Researcher: The target is a DUF190 domain-containing protein from Actinomycetes: MTPRALVPACRLTVTVLNRSRWKHTPLYVEILTRAKRYGLRNATVLRAVEGFGADGVVGTARVLGLGDRAPLMLVMTDEEPRISGFLDELDPLMEIESMVVERVHQVVVSVPGAGQQMQERA

The starting nanobody, numbered sequentially rather than by an antibody scheme, is: QVQLQESGGGLVQPGGSLRLSCAASGDISNISNMGWYRQSPGKQRELVATITNRGKASHVYSVKGRFTISRENAKNAWYLQMNSLKPEDTGVYYCHARTYDGPDSWGQGTQVTVSS

Modelled complex:
Amino acid sequence: MTPRALVPACRLTVTVLNRSRWKHTPLYVEILTRAKRYGLRNATVLRAVEGFGADGVVGTARVLGLGDRAPLMLVMTDEEPRISGFLDELDPLMEIESMVVERVHQVVVSVPGAGQQMQERA
Amino acid sequence: QVQLQESGGGLVQPGGSLRLSCAASGDISNISNMGWYRQSPGKQRELVATITNRGKASHVYSVKGRFTISRENAKNAWYLQMNSLKPEDTGVYYCHARTYDGPDSWGQGTQVTVSS
Repeated sequence: MTPRALVPACRLTVTVLNRSRWKHTPLYVEILTRAKRYGLRNATVLRAVEGFGADGVVGTARVLGLGDRAPLMLVMTDEEPRISGFLDELDPLMEIESMVVERVHQVVVSVPGAGQQMQERA
Repeated sequence: QVQLQESGGGLVQPGGSLRLSCAASGDISNISNMGWYRQSPGKQRELVATITNRGKASHVYSVKGRFTISRENAKNAWYLQMNSLKPEDTGVYYCHARTYDGPDSWGQGTQVTVSS
């Protein structure tokens, strides 16, 4: 039996500007901290080279003084109830450019003979 | 290292109620959230409810209003109150702990059978 399984999940992508802050903390750091404290399976921060949001102003590290507006993306994947609950943790935050949720499948790979045993090794 | 033990499963008629319990031992302070999963015959294990250390609960739509996850801090115990049970709720229910540092922990499972 192939030990690979496709498990339903949700992927949450949150876009913020590099300059955005929650109180005295960069907003992306605050979101990452909340994701870790909430217990999401993973969270990854990606820096954009360039980008724009709803105001149409392009942020870019290539132009002096425009790097603060360059986007950052936080990508998080977990099962739907955890992603839905985590969205509530983000509701009070301001200056989020966008949030997108996608239904996906996570690939889970186990050692042969570890089918139901995956649940026992967790 | 967290050890989990479920109890409270059994046979019940449609419309009935059961309360599942999960007792945790070991490195309790390392638990970031707890969840209840179920595995119906022939299907993949699915998360039905989760609760954070601060008591914030989330439930899948199919059990919303019928199931309630809760925590009793004094006993290091978590519960799944299951009301208005339906035959499709039949399955093995597993307690699950996700940790801040290290691997997830699972209980051995407890059988819930809803049958007229």

Modeller: Every structure and binding outcome here comes from computation, not experiment.

Researcher: Is the binder change Tyr100→Trp predicted to strengthen or weaken binding?

Modeller: Neither; predicted binding stays about the same, so the starting design remains the current lead. Either ring rests against target Arg37, although the backbone hydrogen bond to target Lys36 disappears.

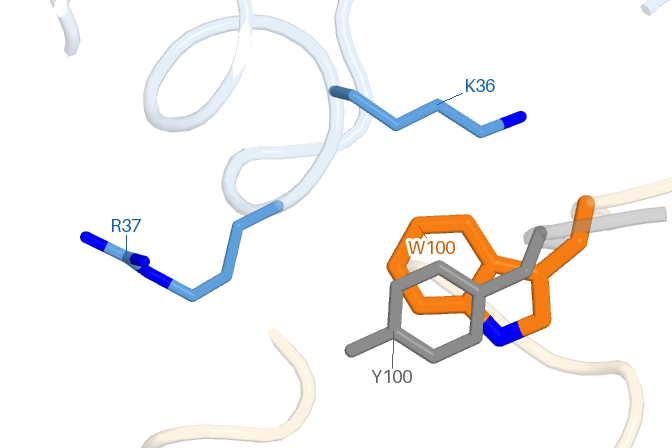
Tyr100→Trp, with the old side chain gray, the new orange, and target Lys36 and Arg37 blue. Here and below, any dashes link polar atoms that lie close in one sampled model; the text follows the consensus of the predictions, so the two can differ.

Researcher: True or false: Asn33→Thr + Arg98→His + Asp104→Gly would favor binding.

Modeller: False; predicted binding is far weaker, with no reliable placement. Binder Asn33 hydrogen-bonds to target Tyr38, Gly39 and Arg82, while Arg98 and Asp104 form salt bridges with target Asp78 and Arg41, respectively. Replacing all three probably dismantles that network.

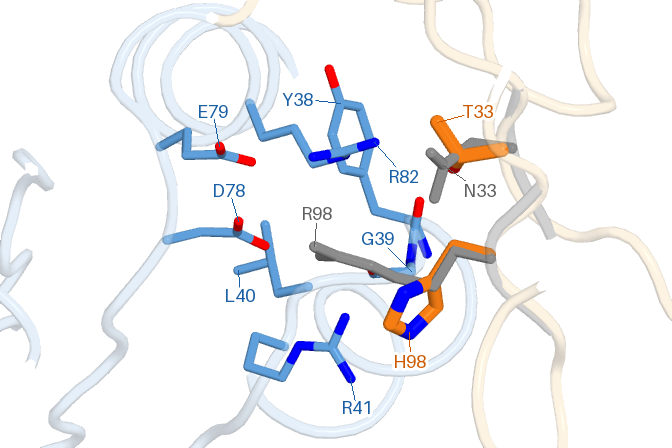
Arg98→His and Asn33→Thr on the earlier pose, near target Gly39, Asp78 and Arg82.

Researcher: Does the binder attach better after Ser32→Ala + Thr50→Leu + Lys56→Leu?

Modeller: No, it is predicted to attach far less well, and its position is uncertain. Leucine cannot keep Lys56's salt bridge to target Asp88, and may crowd target Pro81 and Arg82 where Thr50 fits.

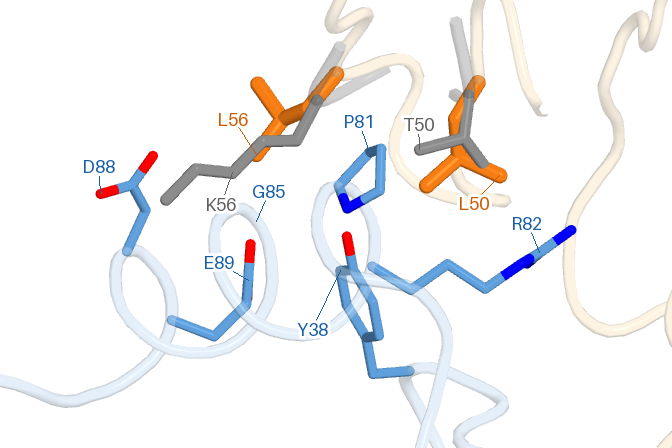
Thr50→Leu and Lys56→Leu near target Pro81, Arg82 and Asp88.

Researcher: True or false: with Asn33→Phe + Arg98→Ser, the binder no longer matches the current lead.

Modeller: True; modelled binding drops sharply, leaving no dependable structure. Phenylalanine lacks Asn33's hydrogen-bonding amide, and serine lacks the reach and charge to pair with target Asp78. Either loss could be responsible.

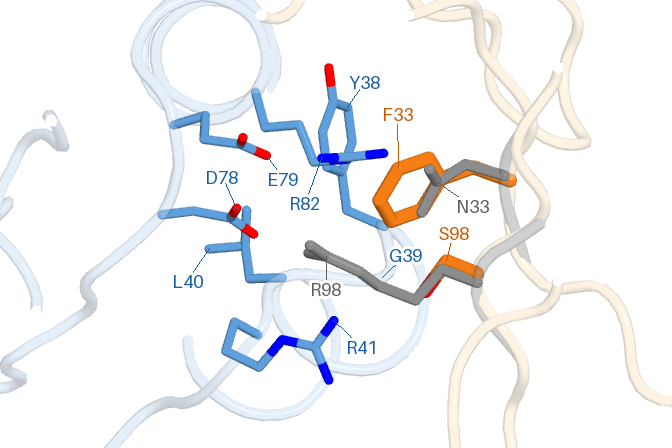
Arg98→Ser and Asn33→Phe on the earlier pose, near target Gly39, Asp78 and Arg82.

Researcher: Should Ser58→Gly + Tyr100→Arg strengthen or weaken binding?

Modeller: Neither; predicted binding is similar. Gly58 only grazes target Pro81, and Arg100 gives up the packing against target Arg37. The binder shifts, and new contacts from its Tyr37 and His96 to target Ala122 may compensate.

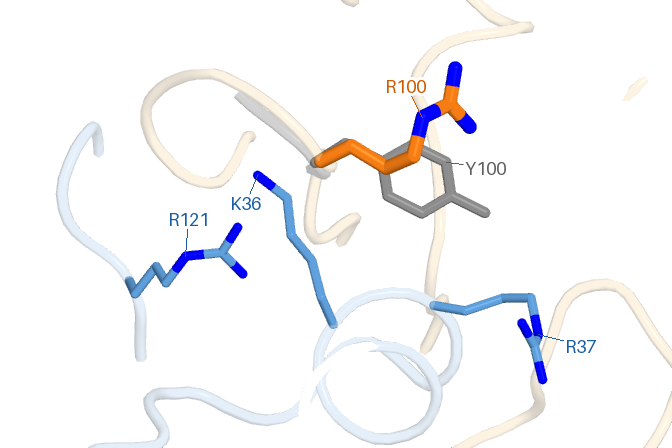
Tyr100→Arg near target Lys36, Arg37 and Arg121.

Researcher: True or false: Asn53→Asp + Ser58→Ala + Tyr100→Trp would favor binding.

Modeller: True, as predicted, and this candidate becomes the current lead. Ala58 trades a hydrogen bond to target Pro81's backbone for packing, plausibly suiting that nonpolar ring. Trp100 lies against target Arg37, and Asp53 makes no lasting contact. Trp100 alone is neutral, so the other changes probably contribute, but their shares are unknown.

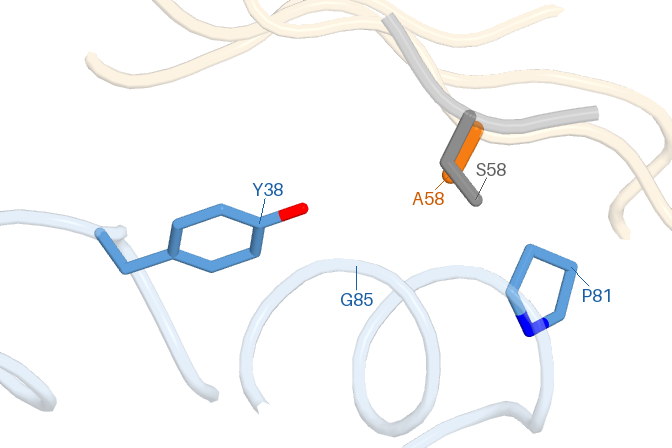
Ser58→Ala near target Tyr38, Pro81 and Gly85.

Researcher: Does it attach better after His59→Asp + Arg98→Phe?

Modeller: No, predicted attachment is far weaker, with no trustworthy arrangement. His59 only brushes target Pro81, so the likelier cause is losing Arg98, which in this lead pairs with target Asp78 and Glu79.

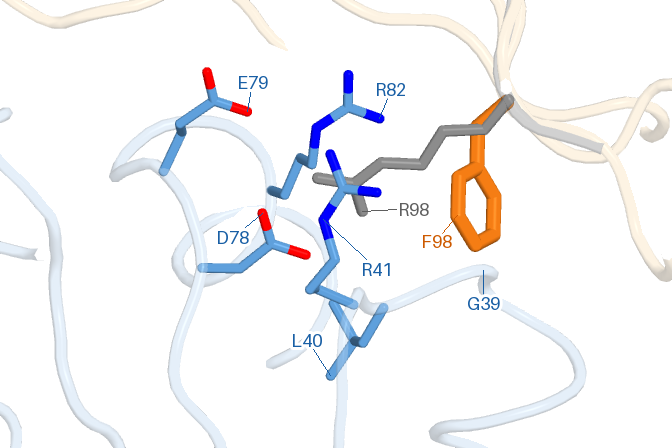
Arg98→Phe on the earlier pose, near target Asp78 and Glu79.

Researcher: True or false: with Gly102→Asn, it no longer binds as well.

Modeller: True, it is predicted to bind less well. Asn102 hardly reaches target Arg41, the binder shifts, and Asp104 loses its salt bridge to that arginine, which may explain the decline.

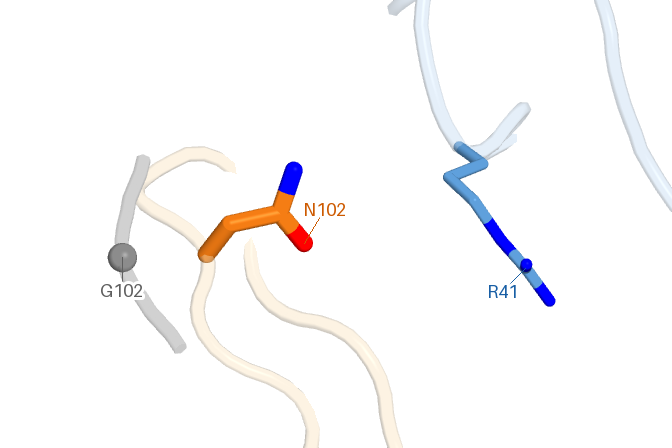
Gly102→Asn near target Arg41, with the old binder laid onto the new pose.

Researcher: Is Arg54→Glu + Pro103→Gln predicted to strengthen or weaken binding?

Modeller: It is predicted to strengthen it, and both changes join the current lead. Arg54 puts a positive charge beside target Arg37, whereas Glu54 forms a salt bridge there. Turning repulsion into attraction is a plausible cause, though Gln103, without a stable contact, could also affect the loop.

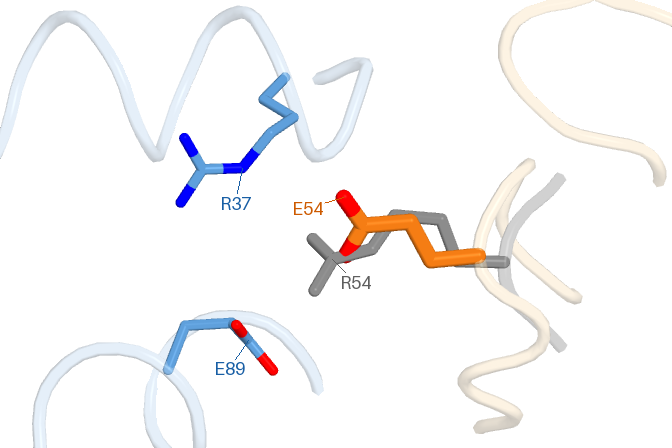
Arg54→Glu near target Arg37 and Glu89.

Researcher: True or false: Ser32→Pro + Lys56→Arg + Arg98→Tyr would favor binding.

Modeller: False; computed binding is far weaker and the geometry unresolved. Arg56 keeps the charge that pairs with target Glu89, but tyrosine cannot replace Arg98's salt bridge to target Asp78. Proline may also distort CDR1.

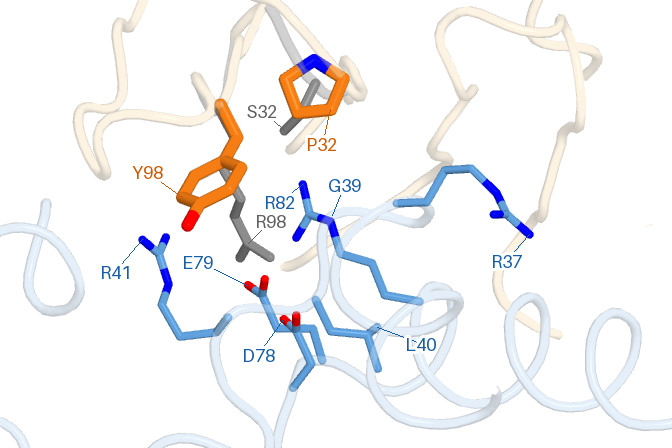
Arg98→Tyr and Ser32→Pro on the earlier pose, near target Gly39 and Asp78.

Researcher: Is attachment better after Gly102→Glu + Asp104→Tyr?

Modeller: No, it is expected to be much poorer, and the binder cannot be placed reliably. The current lead holds target Arg41 through Gly102's backbone and Asp104's carboxylate. Moving the acid to position 102 apparently fails to preserve that hold.

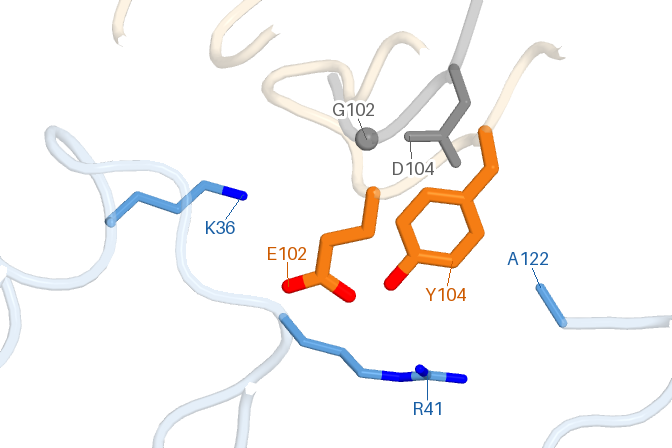
Asp104→Tyr and Gly102→Glu near target Lys36, Arg41 and Ala122.

Researcher: True or false: with Ala57→Thr, binding falls short of the current lead.

Modeller: False; it is predicted to bind about as well, and the change is not kept. Neither residue steadily touches the target. A new hydrogen bond from binder Gln44 to target Leu6 brings no evident gain.

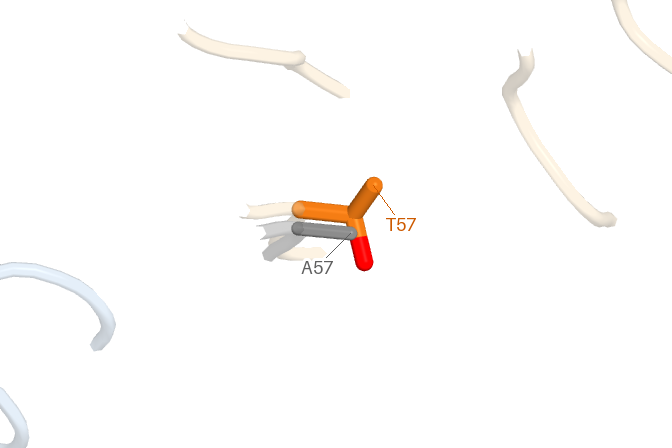
Ala57→Thr, with no target residue close enough to draw.

Researcher: Should Thr50→Tyr strengthen or weaken binding?

Modeller: The prediction is weaker binding. Tyrosine keeps contact with target Arg82 and adds packing and a hydrogen bond with target Tyr38, so the contacts do not explain the loss. The binder shifts, suggesting the ring may be too bulky.

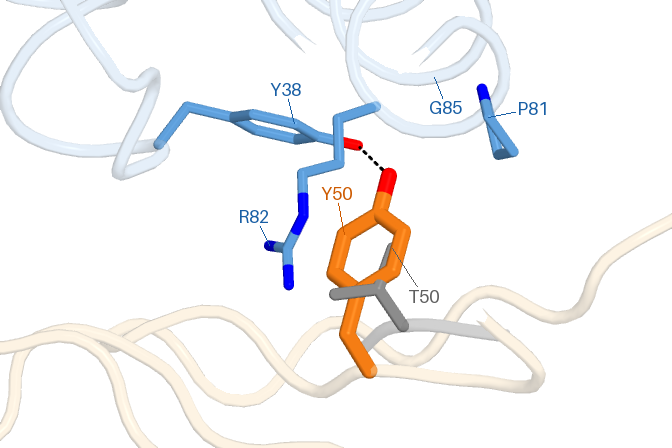
Thr50→Tyr near target Tyr38, Pro81 and Arg82.

Researcher: True or false: Thr52→Ser + His96→Lys + Gly102→Tyr would favor binding.

Modeller: False; it is predicted to disfavor binding strongly. Ser52 still meets target Tyr38, and Tyr102 hydrogen-bonds to the backbone of target Leu40 and Arg41. However, Lys96 brings positive charge near that arginine, and binder Asn33 loses its bond to target Gly39. Both could contribute.

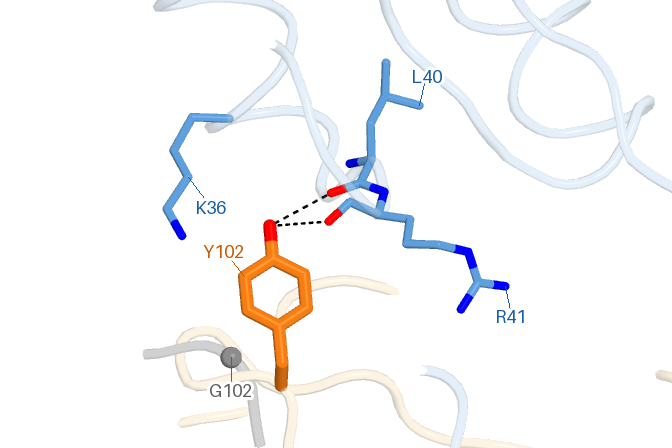
Gly102→Tyr near target Lys36, Leu40 and Arg41.

Researcher: Does the current lead attach better after Gly102→Asn?

Modeller: Yes, modelled attachment improves, and Asn102 is kept. It retains glycine's backbone hydrogen bond to target Arg41 and adds bonds to that residue's backbone and side chain. The same change hurts before Glu54 and Gln103 are present, so one or both probably help position the loop.

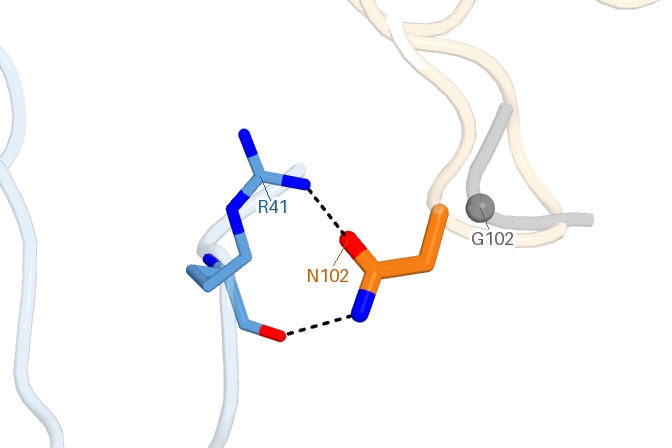
Gly102→Asn beside target Arg41.

Researcher: True or false: with Arg98→Leu + Asn102→Arg, it no longer binds as well.

Modeller: True; predicted binding is far weaker, with no settled orientation. Leucine cannot pair with target Asp78, and Arg102 would replace a hydrogen-bonding partner of target Arg41 with a like charge.

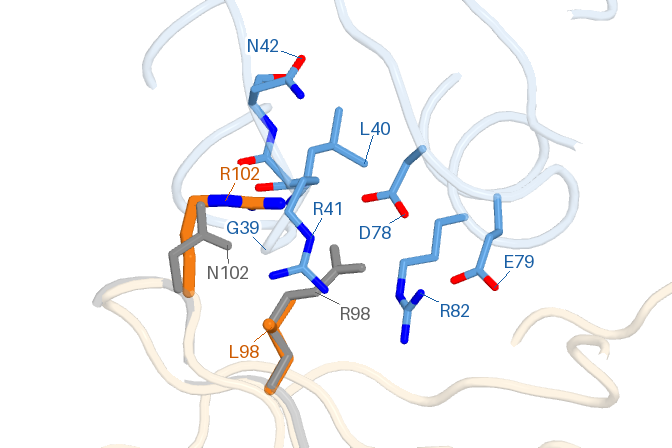
Arg98→Leu and Asn102→Arg on the earlier pose, near target Arg41 and Asp78.

Researcher: Is Asn33→Ala + Glu54→Tyr + Asp104→Pro predicted to strengthen or weaken binding?

Modeller: It is predicted to weaken it greatly. Ala33 loses the hydrogen bonds to target Gly39 and Arg82, and Pro104 loses the salt bridge to target Arg41. The binder shifts, and its Asn102 also sheds bonds to that arginine. Tyr54's new hydrogen bond to target Glu89 apparently cannot compensate.

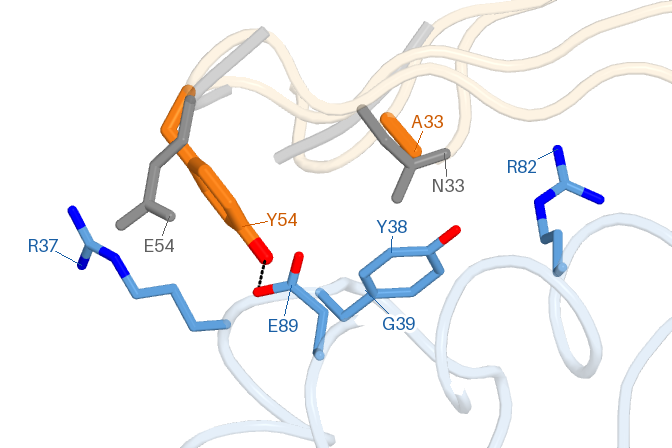
Glu54→Tyr and Asn33→Ala near target Arg37, Gly39, Arg82 and Glu89.

Researcher: Which design is best overall?

Modeller: The one carrying Asn53→Asp + Arg54→Glu + Ser58→Ala + Tyr100→Trp + Gly102→Asn + Pro103→Gln. It has a confidently modelled interface and is predicted to bind far better than the start: QVQLQESGGGLVQPGGSLRLSCAASGDISNISNMGWYRQSPGKQRELVATITDEGKAAHVYSVKGRFTISRENAKNAWYLQMNSLKPEDTGVYYCHARTWDNQDSWGQGTQVTVSS

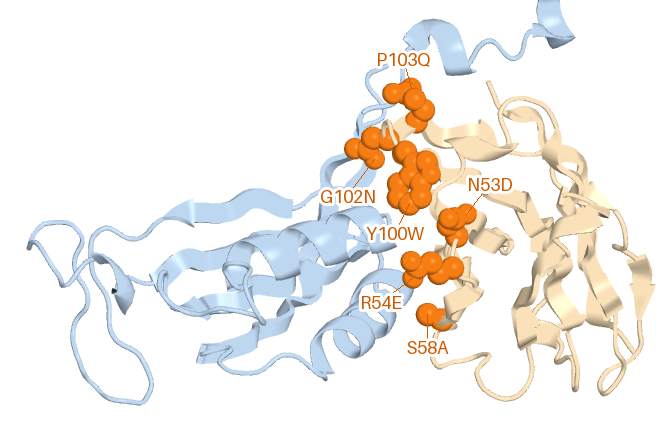
The final complex, with the target pale blue, the binder pale orange and changed side chains as orange spheres.

Researcher: What does this target want from a binder?

Modeller: The predictions favor a polar core. Binder Arg98 reaches target Asp78, Asn33 bonds to target Gly39 and Arg82, and Asp104 holds target Arg41, helped by Asn102 when Glu54 and Gln103 are present. Every candidate replacing Asn33, Arg98 or Asp104 fares far worse, although none is changed alone.

Around that core, they favor glutamate at binder position 54 and accept an aromatic ring at 100, both beside target Arg37, though Glu54 finally just rests against it. Small side chains at 50 and 58 suit the surface around target Pro81, and Lys56 pairs with target Glu89. Framework Tyr37 and Leu47, never varied, cover target Glu79 and Arg82. The predictions argue against bulk at 50, extra positive charge near target Arg41, and assuming that a change behaves alike in every background.